Client: How does the starting design, an antibody Fv, sit on this DUF2171 domain-containing protein from Thermaceae?

Target: MHWQTIDQYEDFQLGTEIVWLSSDGVLRGSISEMAQSPEGTVFWLSCAPFWVKPEAVRHAAAHWKASSFSQPPTHP

Starting design: VH: EVQLQQSGPELVKPGASVKISCKASGYTSDEDTMNWVKQSHGKNLEWIGLIQASLDYARYNQKFKGKATLTVDKSSRTAYMELLSLTSEDSAVYYCARTQYGKVGMDVWGAGTTVTVSS VL: DIQMTQTTSSLSASLGDRVTISCRASQDIEYNLHWYQQKPDGTVNLLIFYTSNLHSGVPSRFSGSGSGTDYSLTISNLEQEDIATYFCQQHYGTGATFGGGTKLEIK

The predicted pose of the binder on its target:
């Protein structure tokens, strides 16, 4: 399988400050590497040192809005 | 509950190779990351590398390139590490450790596989 | 490579004490620091991820803090089961590095 290193994808680039929407909470970091893999575009984040999908990543500036998405209370 | 079952201890001769296994049980995903870690004499931990099965991707600590090869059999949910050209410096306990996709940290560790390289 | 230093290789404390274990990185790791507990039988547990986040099931007497190059693990109200070696681990950039470990003994 051939991988292609890239330096830009949509409005993300190397060094972009991001938040990663992890399962255990929102983690702050930056994009260290980007690639096109056979399975699609992936990012290597400073806070998630493995390849992640861009769908789970937001710009850090947008995070102040995302932090209002804390889990709502369940119905009674 | 996720558990990692590692293969049993290995006593091998210098110059040989060894392949140790790490089988995952419980709720797991091919998107999880399997890490391999070396521990020498109950002391320093050294990260060997990782494999992401869903991407068929392995990344290695530079120190272990040419020494270790990481593979995974998705159908049996078994990760493998092969160590080549063994010397006494390769005698250690080797751990597999999973990082769940969507999380950080190695949250599930195997019990370790002791490799002893005898002269 | 990013080197992680735990200058205290072992320490001894009494039940109920508060101890702090330090970990220093050779460069800014931007909070990418995790803590592990290795029990005497070899069992390894994740305690803290991303500097200060408590892993599920870990007692609240464990806490983490730090920034930049300097990080610490604090264990309050020490219990017998806290006898272990504690390792910090960074994962910033392309790989991972562990500290040398701090062995905790309880008298």
């Amino acid at each position: 399988m051939h991988w292609q290193t890239i330096d830009q994808y949509e409005d993300f680039q190397l060094g972009t400050e991001i938040v990663w929407l992890s399962s255990d909470g929102v983690l702050r970091g930056s994009i260290s590497e980007m690639a096109q893999s056979p399975e699609g575009t992936v990012f290597w984040l400073s806070c998630a040192p493995f390849w992640v999908k861009p769908e789970a990543v937001r710009h850090a500036a947008a995070h102040w809005k995302a932090s209002s998405f804390s889990q709502p209370p369940t119905h009674p | 509950e996720v558990q990692l079952q590692q293969s049993g201890p290995e006593l091998v001769k210098p110059g040989a190779s060894v392949k140790i296994s790490c089988k995952a049980s419980g709720y797991t995903s091919d998107e999880d990351t399997m890490n391999w870690v070396k521990q020498s004499h109950g002391k320093n931990l050294e990260w060997i590398g990782l494999i992401q099965a869903s991407l068929d991707y392995a990344r290695y600590n530079q120190k272990f390139k040419g020494k270790a090869t990481l593979t995974v059999d998705k159908s049996s949910r078994t990760a493998y590490m092969e160590l080549l050209s063994l010397t006494s410096e390769d005698s250690a306990v080797y751990y597999c450790a999973r990082t769940q996709y969507g999380k950080v940290g190695m949250d599930v560790w195997g019990a370790g596989t002791t490799v002893t390289v005898s002269s | 490579d990013i080197q992680m230093t735990q200058t205290t290789s072992s320490l001894s404390a009494s039940l109920g004490d508060r101890v702090t274990i330090s970990c220093r990185a050779s460069q800014d790791i931007e909070y990418n620091l995790h803590w592990y507990q290795q029990k005497p039988d070899g069992t390894v547990n994740l305690l803290i991820f991303y500097t200060s986040n408590l892993h599920s099931g870990v007692p609240s007497r464990f806490s983490g803090s730090g920034s930049g190059t300097d990080y610490s693990l604090t264990i309050s109200n020490l219990e017998q089961e806290d006898i272990a070696t504690y390792f910090c681990q960074q994962h910033y950039g392309t790989g991972a590095t562990f500290g040398g470990g701090t062995k905790l003994e309880i008298k």

Consultant: Structures and binding changes alike are computed here, not measured. Numbering is sequential along each chain; binder residues carry VH or VL, and the others are the target's. CDR-H2 covers Trp3, Trp44 and Trp51, CDR-H3 meets Trp20, Ser23 and Phe50, and VL lies along Ser46 to Pro49. VH Glu31, VH Arg59 and VH Lys103 form salt bridges with Lys53, Glu33 and Asp24, respectively.

Client: Is VH Leu55Tyr/VL Asn32His an upgrade or a downgrade?

Consultant: Neither; a predicted sideways move. VH Tyr55 keeps leucine's contacts with Trp3, Glu39 and Trp51 and adds Val42, while VL His32 stays on Cys47 and hydrogen-bonds to the Arg28 backbone. Losing the Lys53 salt bridge and VH Thr99's contact with Phe50 may offset those gains.

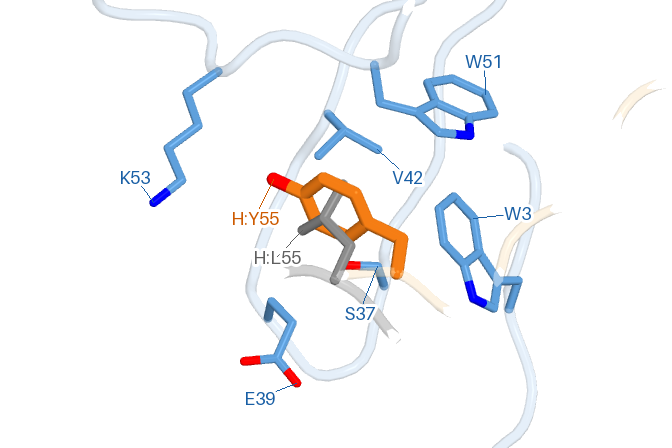
VH Leu55Tyr near Trp3, Val42 and Trp51, with the old side chain gray, the new orange and target residues blue. These views use one predicted model apiece and draw its polar contacts as dashes; the text follows the consensus of the predictions, so the two can differ.

Client: Does VL His91Asp retain less affinity than the incumbent, our best design so far?

Consultant: Yes, far less in the prediction. Both side chains contact Pro49, so the contacts alone don't explain it. A carboxylate may be costly against that nonpolar ring in this setting.

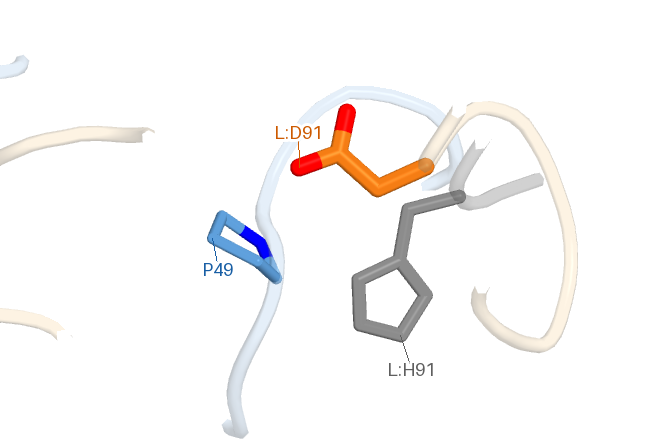
VL His91Asp beside Pro49.

Client: Is VH Thr99Ser an improvement?

Consultant: No, a predicted step backward. Threonine rests against Phe50, whereas serine makes no lasting target contact. The missing methyl group probably supplied that packing.

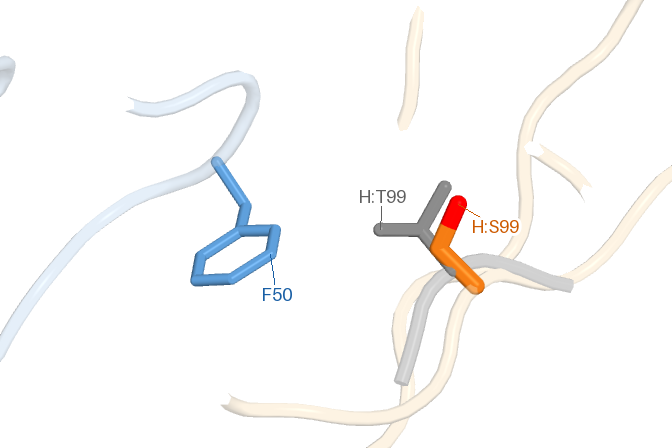
VH Thr99Ser beside Phe50.

Client: Estimate whether VH Ser54Leu/VL Tyr50Gln improves, impairs or maintains binding.

Consultant: It likely maintains predicted binding. VH position 54 stays peripheral, grazing Lys53 instead of Glu39. VL Gln50 lies against Leu27 as tyrosine does, suggesting that this contact needs no aromatic ring.

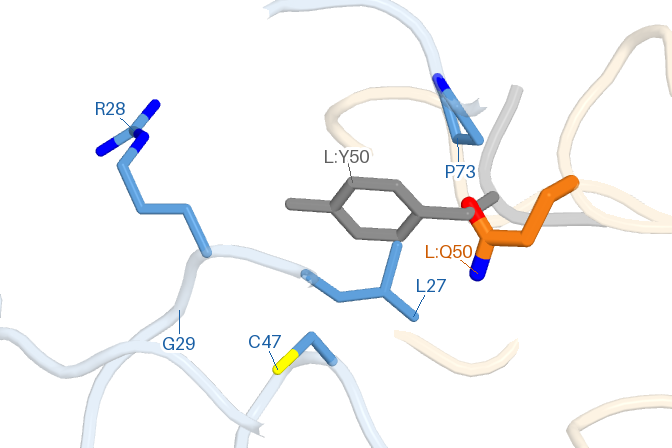
VL Tyr50Gln near Leu27, Cys47 and Pro73.

Client: My supervisor wants to know: is VH Leu55Ile/VL Phe49Leu a better binder than the incumbent?

Consultant: No, it is predicted to be poorer. VH Ile55 keeps Trp3 and Trp51, trades Glu39 for Val42 and adds a backbone hydrogen bond to Trp3. VL Leu49, in the framework, loses phenylalanine's contact with Asp24. That loss could be responsible, but the substitutions aren't separated.

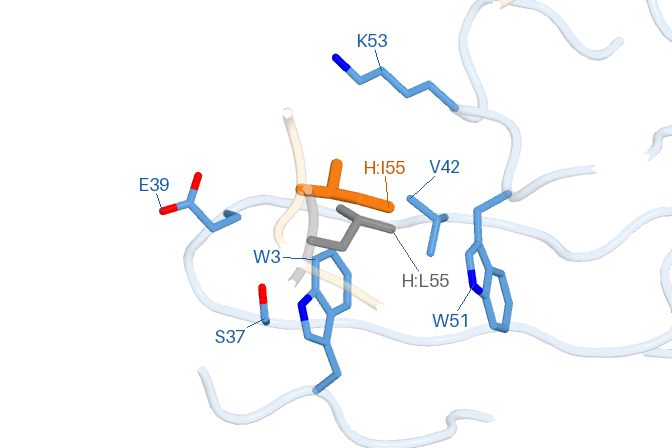
VH Leu55Ile near Trp3, Val42 and Trp51.

Client: Upgrade or downgrade for VH Gln52Tyr?

Consultant: A large predicted downgrade. Glutamine fits against Phe50 and Trp51 and hydrogen-bonds to the Trp51 backbone. With tyrosine, the complex cannot be placed reliably, so its contacts are unknown. The rigid ring may be too bulky there.

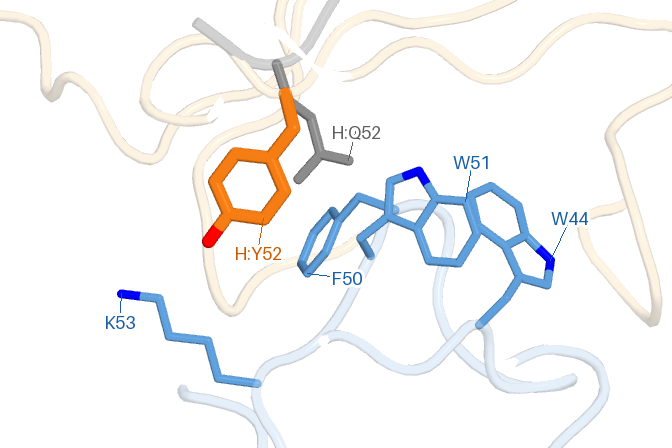
VH Gln52Tyr near Phe50 and Trp51.

Client: Does VH Thr99Val retain less affinity than the incumbent?

Consultant: No, it is predicted to hold more, and becomes the incumbent. Valine contacts Phe50 as threonine does, with a similar shape but a methyl in place of the hydroxyl. Together with the serine result, this suggests that Phe50 favors a nonpolar neighbor here.

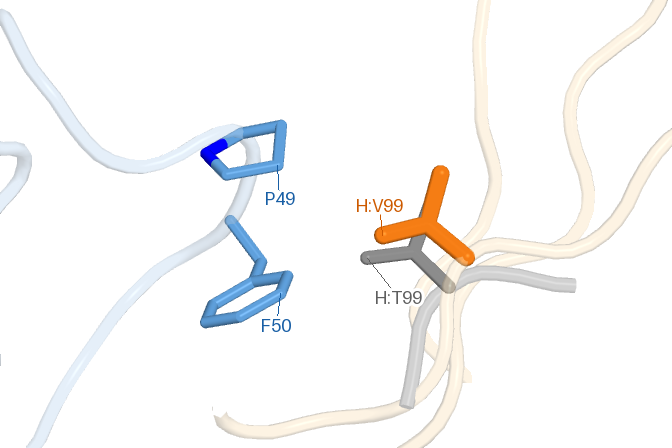
VH Thr99Val beside Pro49 and Phe50.

Client: With VH Val99 in place, is VL His91Asp an improvement?

Consultant: No, a predicted step backward. Histidine sits against Pro49, while aspartate only brushes it and Ser46. VH Leu55 also loses Glu39 and VH Tyr57 loses Trp3, so the effect may spread across the interface.

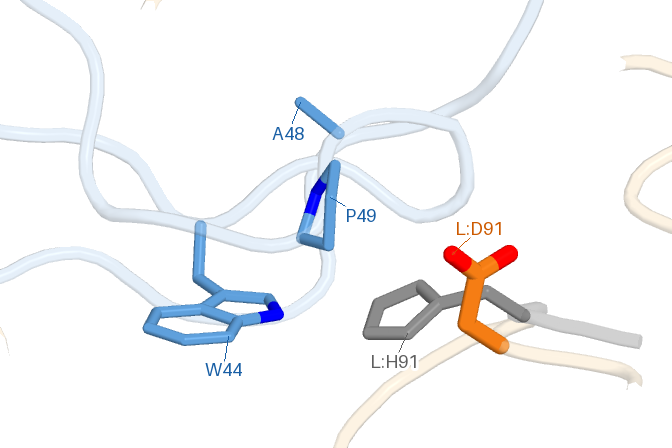
VL His91Asp near Trp44, Ala48 and Pro49.

Client: What is your estimate for VL Asn53Gly/Tyr92Phe?

Consultant: Binding is expected to be maintained. VL position 53 has no consistent target contact either way. VL Phe92 meets Ser46 just as tyrosine does, so the hydroxyl seems dispensable.

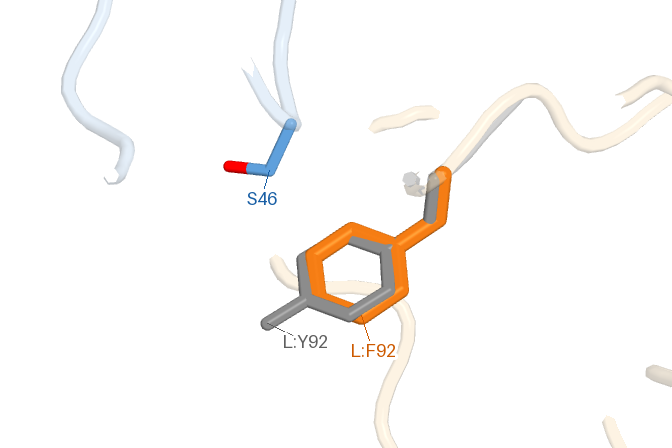
VL Tyr92Phe beside Ser46.

Client: Is VH Thr33Tyr a better binder than the incumbent?

Consultant: No, a far poorer one by prediction. Tyrosine keeps threonine's Phe50 contact, reaches Trp51 and hydrogen-bonds to its backbone. VH Leu55 gains a backbone bond to Trp3, and VH Tyr57 reaches Ala35. However, VH Gln52 loses its own bond to Trp51, and VH Leu55 leaves Trp51 and Glu39. The ring apparently displaces well-placed neighbors.

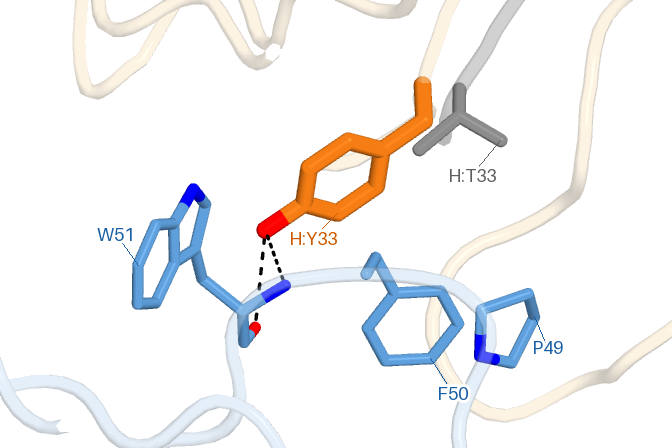
VH Thr33Tyr near Pro49, Phe50 and Trp51.

Client: Is VH Leu55Trp/Lys103Phe an upgrade or a downgrade?

Consultant: A predicted downgrade. VH Trp55 adds Val42 and Lys53 to leucine's contacts, and VH Tyr57 gains Trp44. VH Phe103 lies against Ser23 and Asp24 as lysine does, but cannot complement the aspartate's charge. That mismatch or tryptophan's bulk could be the cost.

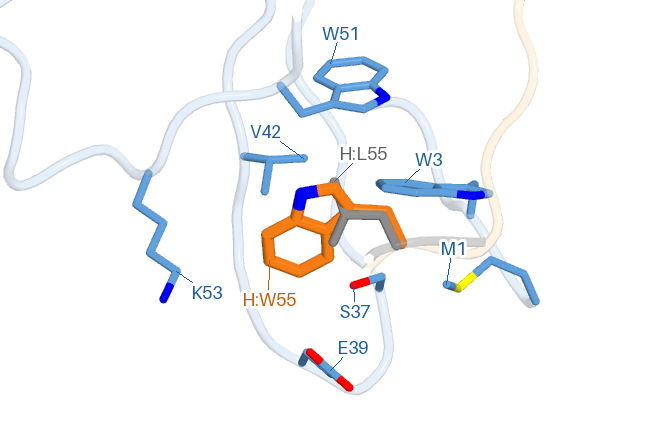
VH Leu55Trp near Trp3, Val42, Trp51 and Lys53.

Client: Does VL Tyr31His retain less affinity?

Consultant: No, about the same is predicted. Neither ring engages the target consistently, so there is probably little to gain or lose.

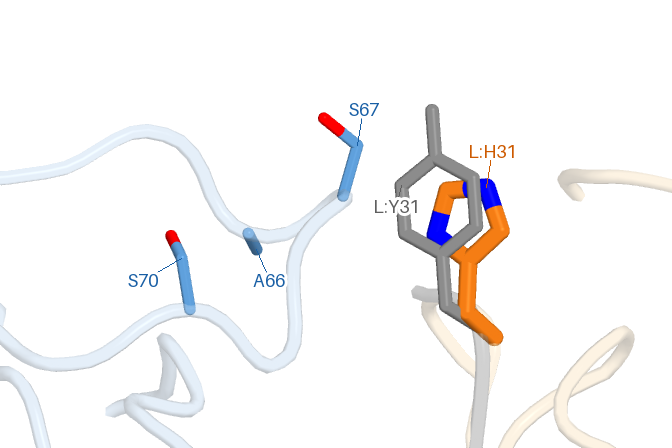
VL Tyr31His with Ala66, Ser67 and Ser70.

Client: Is VH Glu31Asp/Thr33Ala an improvement?

Consultant: Yes, a predicted improvement, and the new incumbent. VH Glu31 only skims Lys53 in the previous incumbent, whereas the shorter aspartate forms a salt bridge. VH Ala33 keeps the Phe50 contact, and VH Leu50 now joins it. VH Leu55 trades Glu39 for Val42 and gains a backbone bond to Trp3, while VH Lys103 packs less against Asp24 and VL Asn32 leaves Cys47. Better charge pairing and more room around Phe50 are both plausible, but neither substitution can be credited alone.

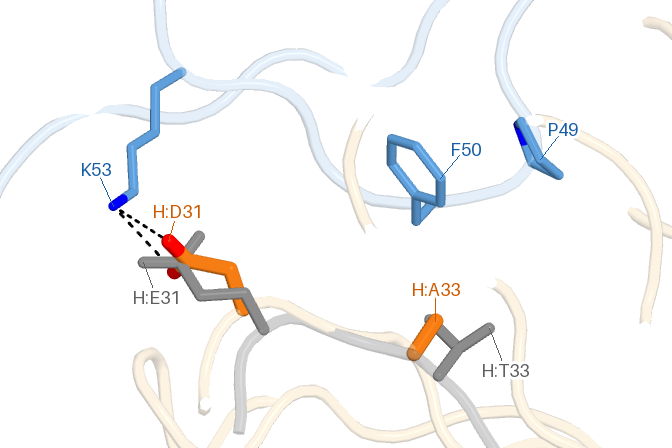
VH Glu31Asp/Thr33Ala near Pro49, Phe50 and Lys53.

Client: Does VH Gln100Glu/VL His91Asp improve, impair or maintain binding?

Consultant: It likely maintains predicted binding. VH position 100 only brushes Phe50 either way. VL Asp91 keeps Pro49 but loses histidine's contact with Ala48, and the salt bridge from VH Lys103 to Asp24 disappears, at no evident net cost.

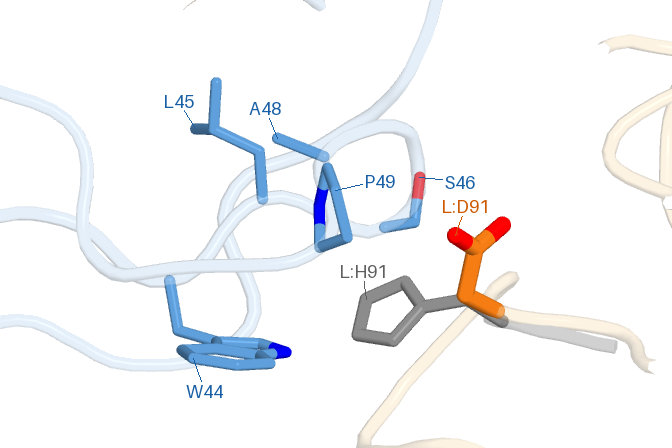
VL His91Asp near Ser46, Ala48 and Pro49.

Client: Is VL His91Asp alone a better binder than this incumbent?

Consultant: No, they are predicted to be on par. Again Pro49 stays and Ala48 goes. Since the same substitution hurts earlier designs, its cost seems to depend on the surrounding residues, though the contacts don't show how.

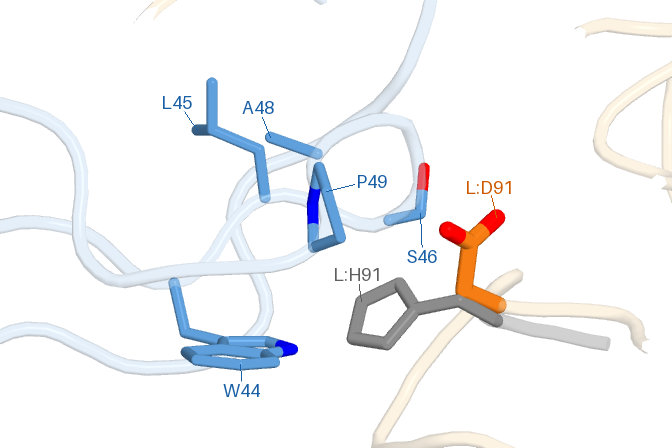
VL His91Asp with Trp44, Ala48 and Pro49.

Client: Upgrade or downgrade for VL Ala96Ser?

Consultant: Neither; the prediction moves sideways. Neither side chain holds a target contact. VL Phe49 and VL Asn53 pick up Phe69 while VL His91 loses Ala48, with no clear net effect.

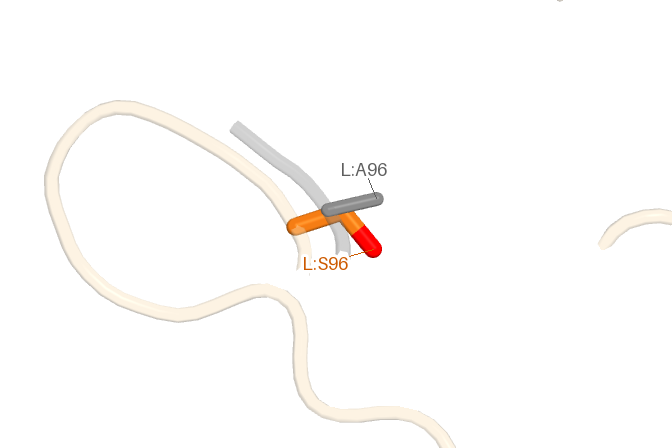
VL Ala96Ser, with no target residue close enough to draw.

Client: Does VH Gln100Glu alone retain less affinity?

Consultant: No, it is expected to retain about the same. Both side chains lie at the fringe of Phe50. VH Tyr57 loses Val42, and VH Lys103 touches Asp24 without the salt bridge, which suggests that this bridge is not essential.

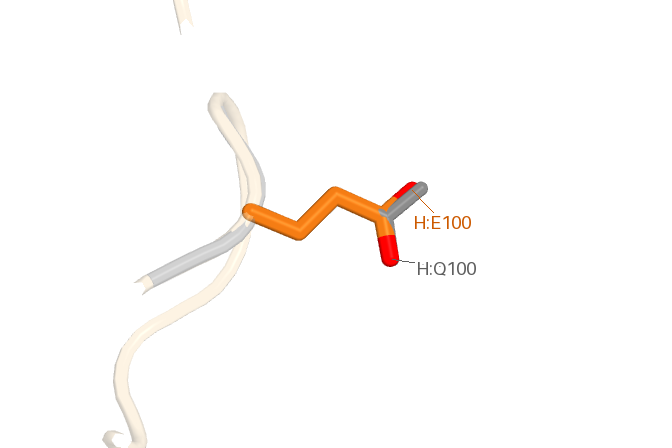
VH Gln100Glu, with no target residue near enough to show.

Client: Which design comes out best overall?

Consultant: The one carrying VH Glu31Asp/Thr33Ala/Thr99Val, with VL unchanged. It is predicted to bind better than the start, and its interface is modelled with confidence.

Final design: VH: EVQLQQSGPELVKPGASVKISCKASGYTSDDDAMNWVKQSHGKNLEWIGLIQASLDYARYNQKFKGKATLTVDKSSRTAYMELLSLTSEDSAVYYCARVQYGKVGMDVWGAGTTVTVSS VL: DIQMTQTTSSLSASLGDRVTISCRASQDIEYNLHWYQQKPDGTVNLLIFYTSNLHSGVPSRFSGSGSGTDYSLTISNLEQEDIATYFCQQHYGTGATFGGGTKLEIK

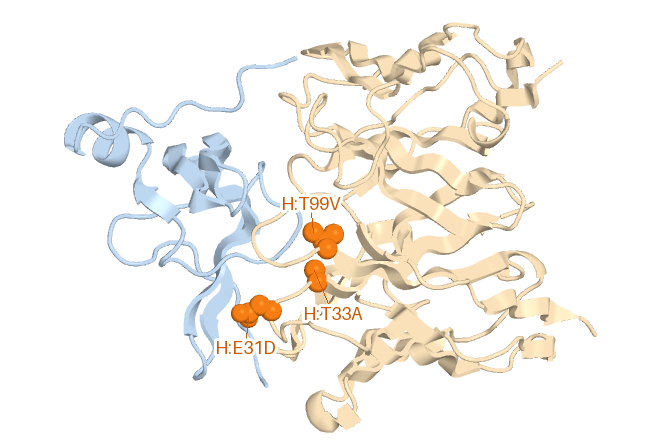
The whole final complex, with the target pale blue, the binder pale orange and side chains that differ from the start as orange spheres.

Client: What does this target want from a binder?

Consultant: The predictions favor a close fit around Phe50 and Trp51: nonpolar valine at VH 99, a small residue at VH 33, and VH Gln52 bonding to the Trp51 backbone. VH Leu50, VH Leu55 and VH Tyr57 cover the patch formed by Trp3, Val42, Trp44 and Trp51, while VH Val104 meets Trp20 and Pro49. Backbone hydrogen bonds link VH Gly102 to Ser23 and VL Gly93 to Trp44.

Around that core, the favored design pairs VH Asp31 with Lys53, VH Arg59 with Glu33 and VH Lys103 with Asp24, although the aspartate's benefit is seen only alongside VH Ala33. Histidine is the safer choice at VL 91, where aspartate is at best neutral.

The predictions argue against tyrosine at VH 33 or 52 and serine at VH 99, and give no reason to replace VH Leu55. Peripheral changes, such as those at VL 31 and 96, make little difference, and extra contacts offer no assured gain when they disturb existing ones.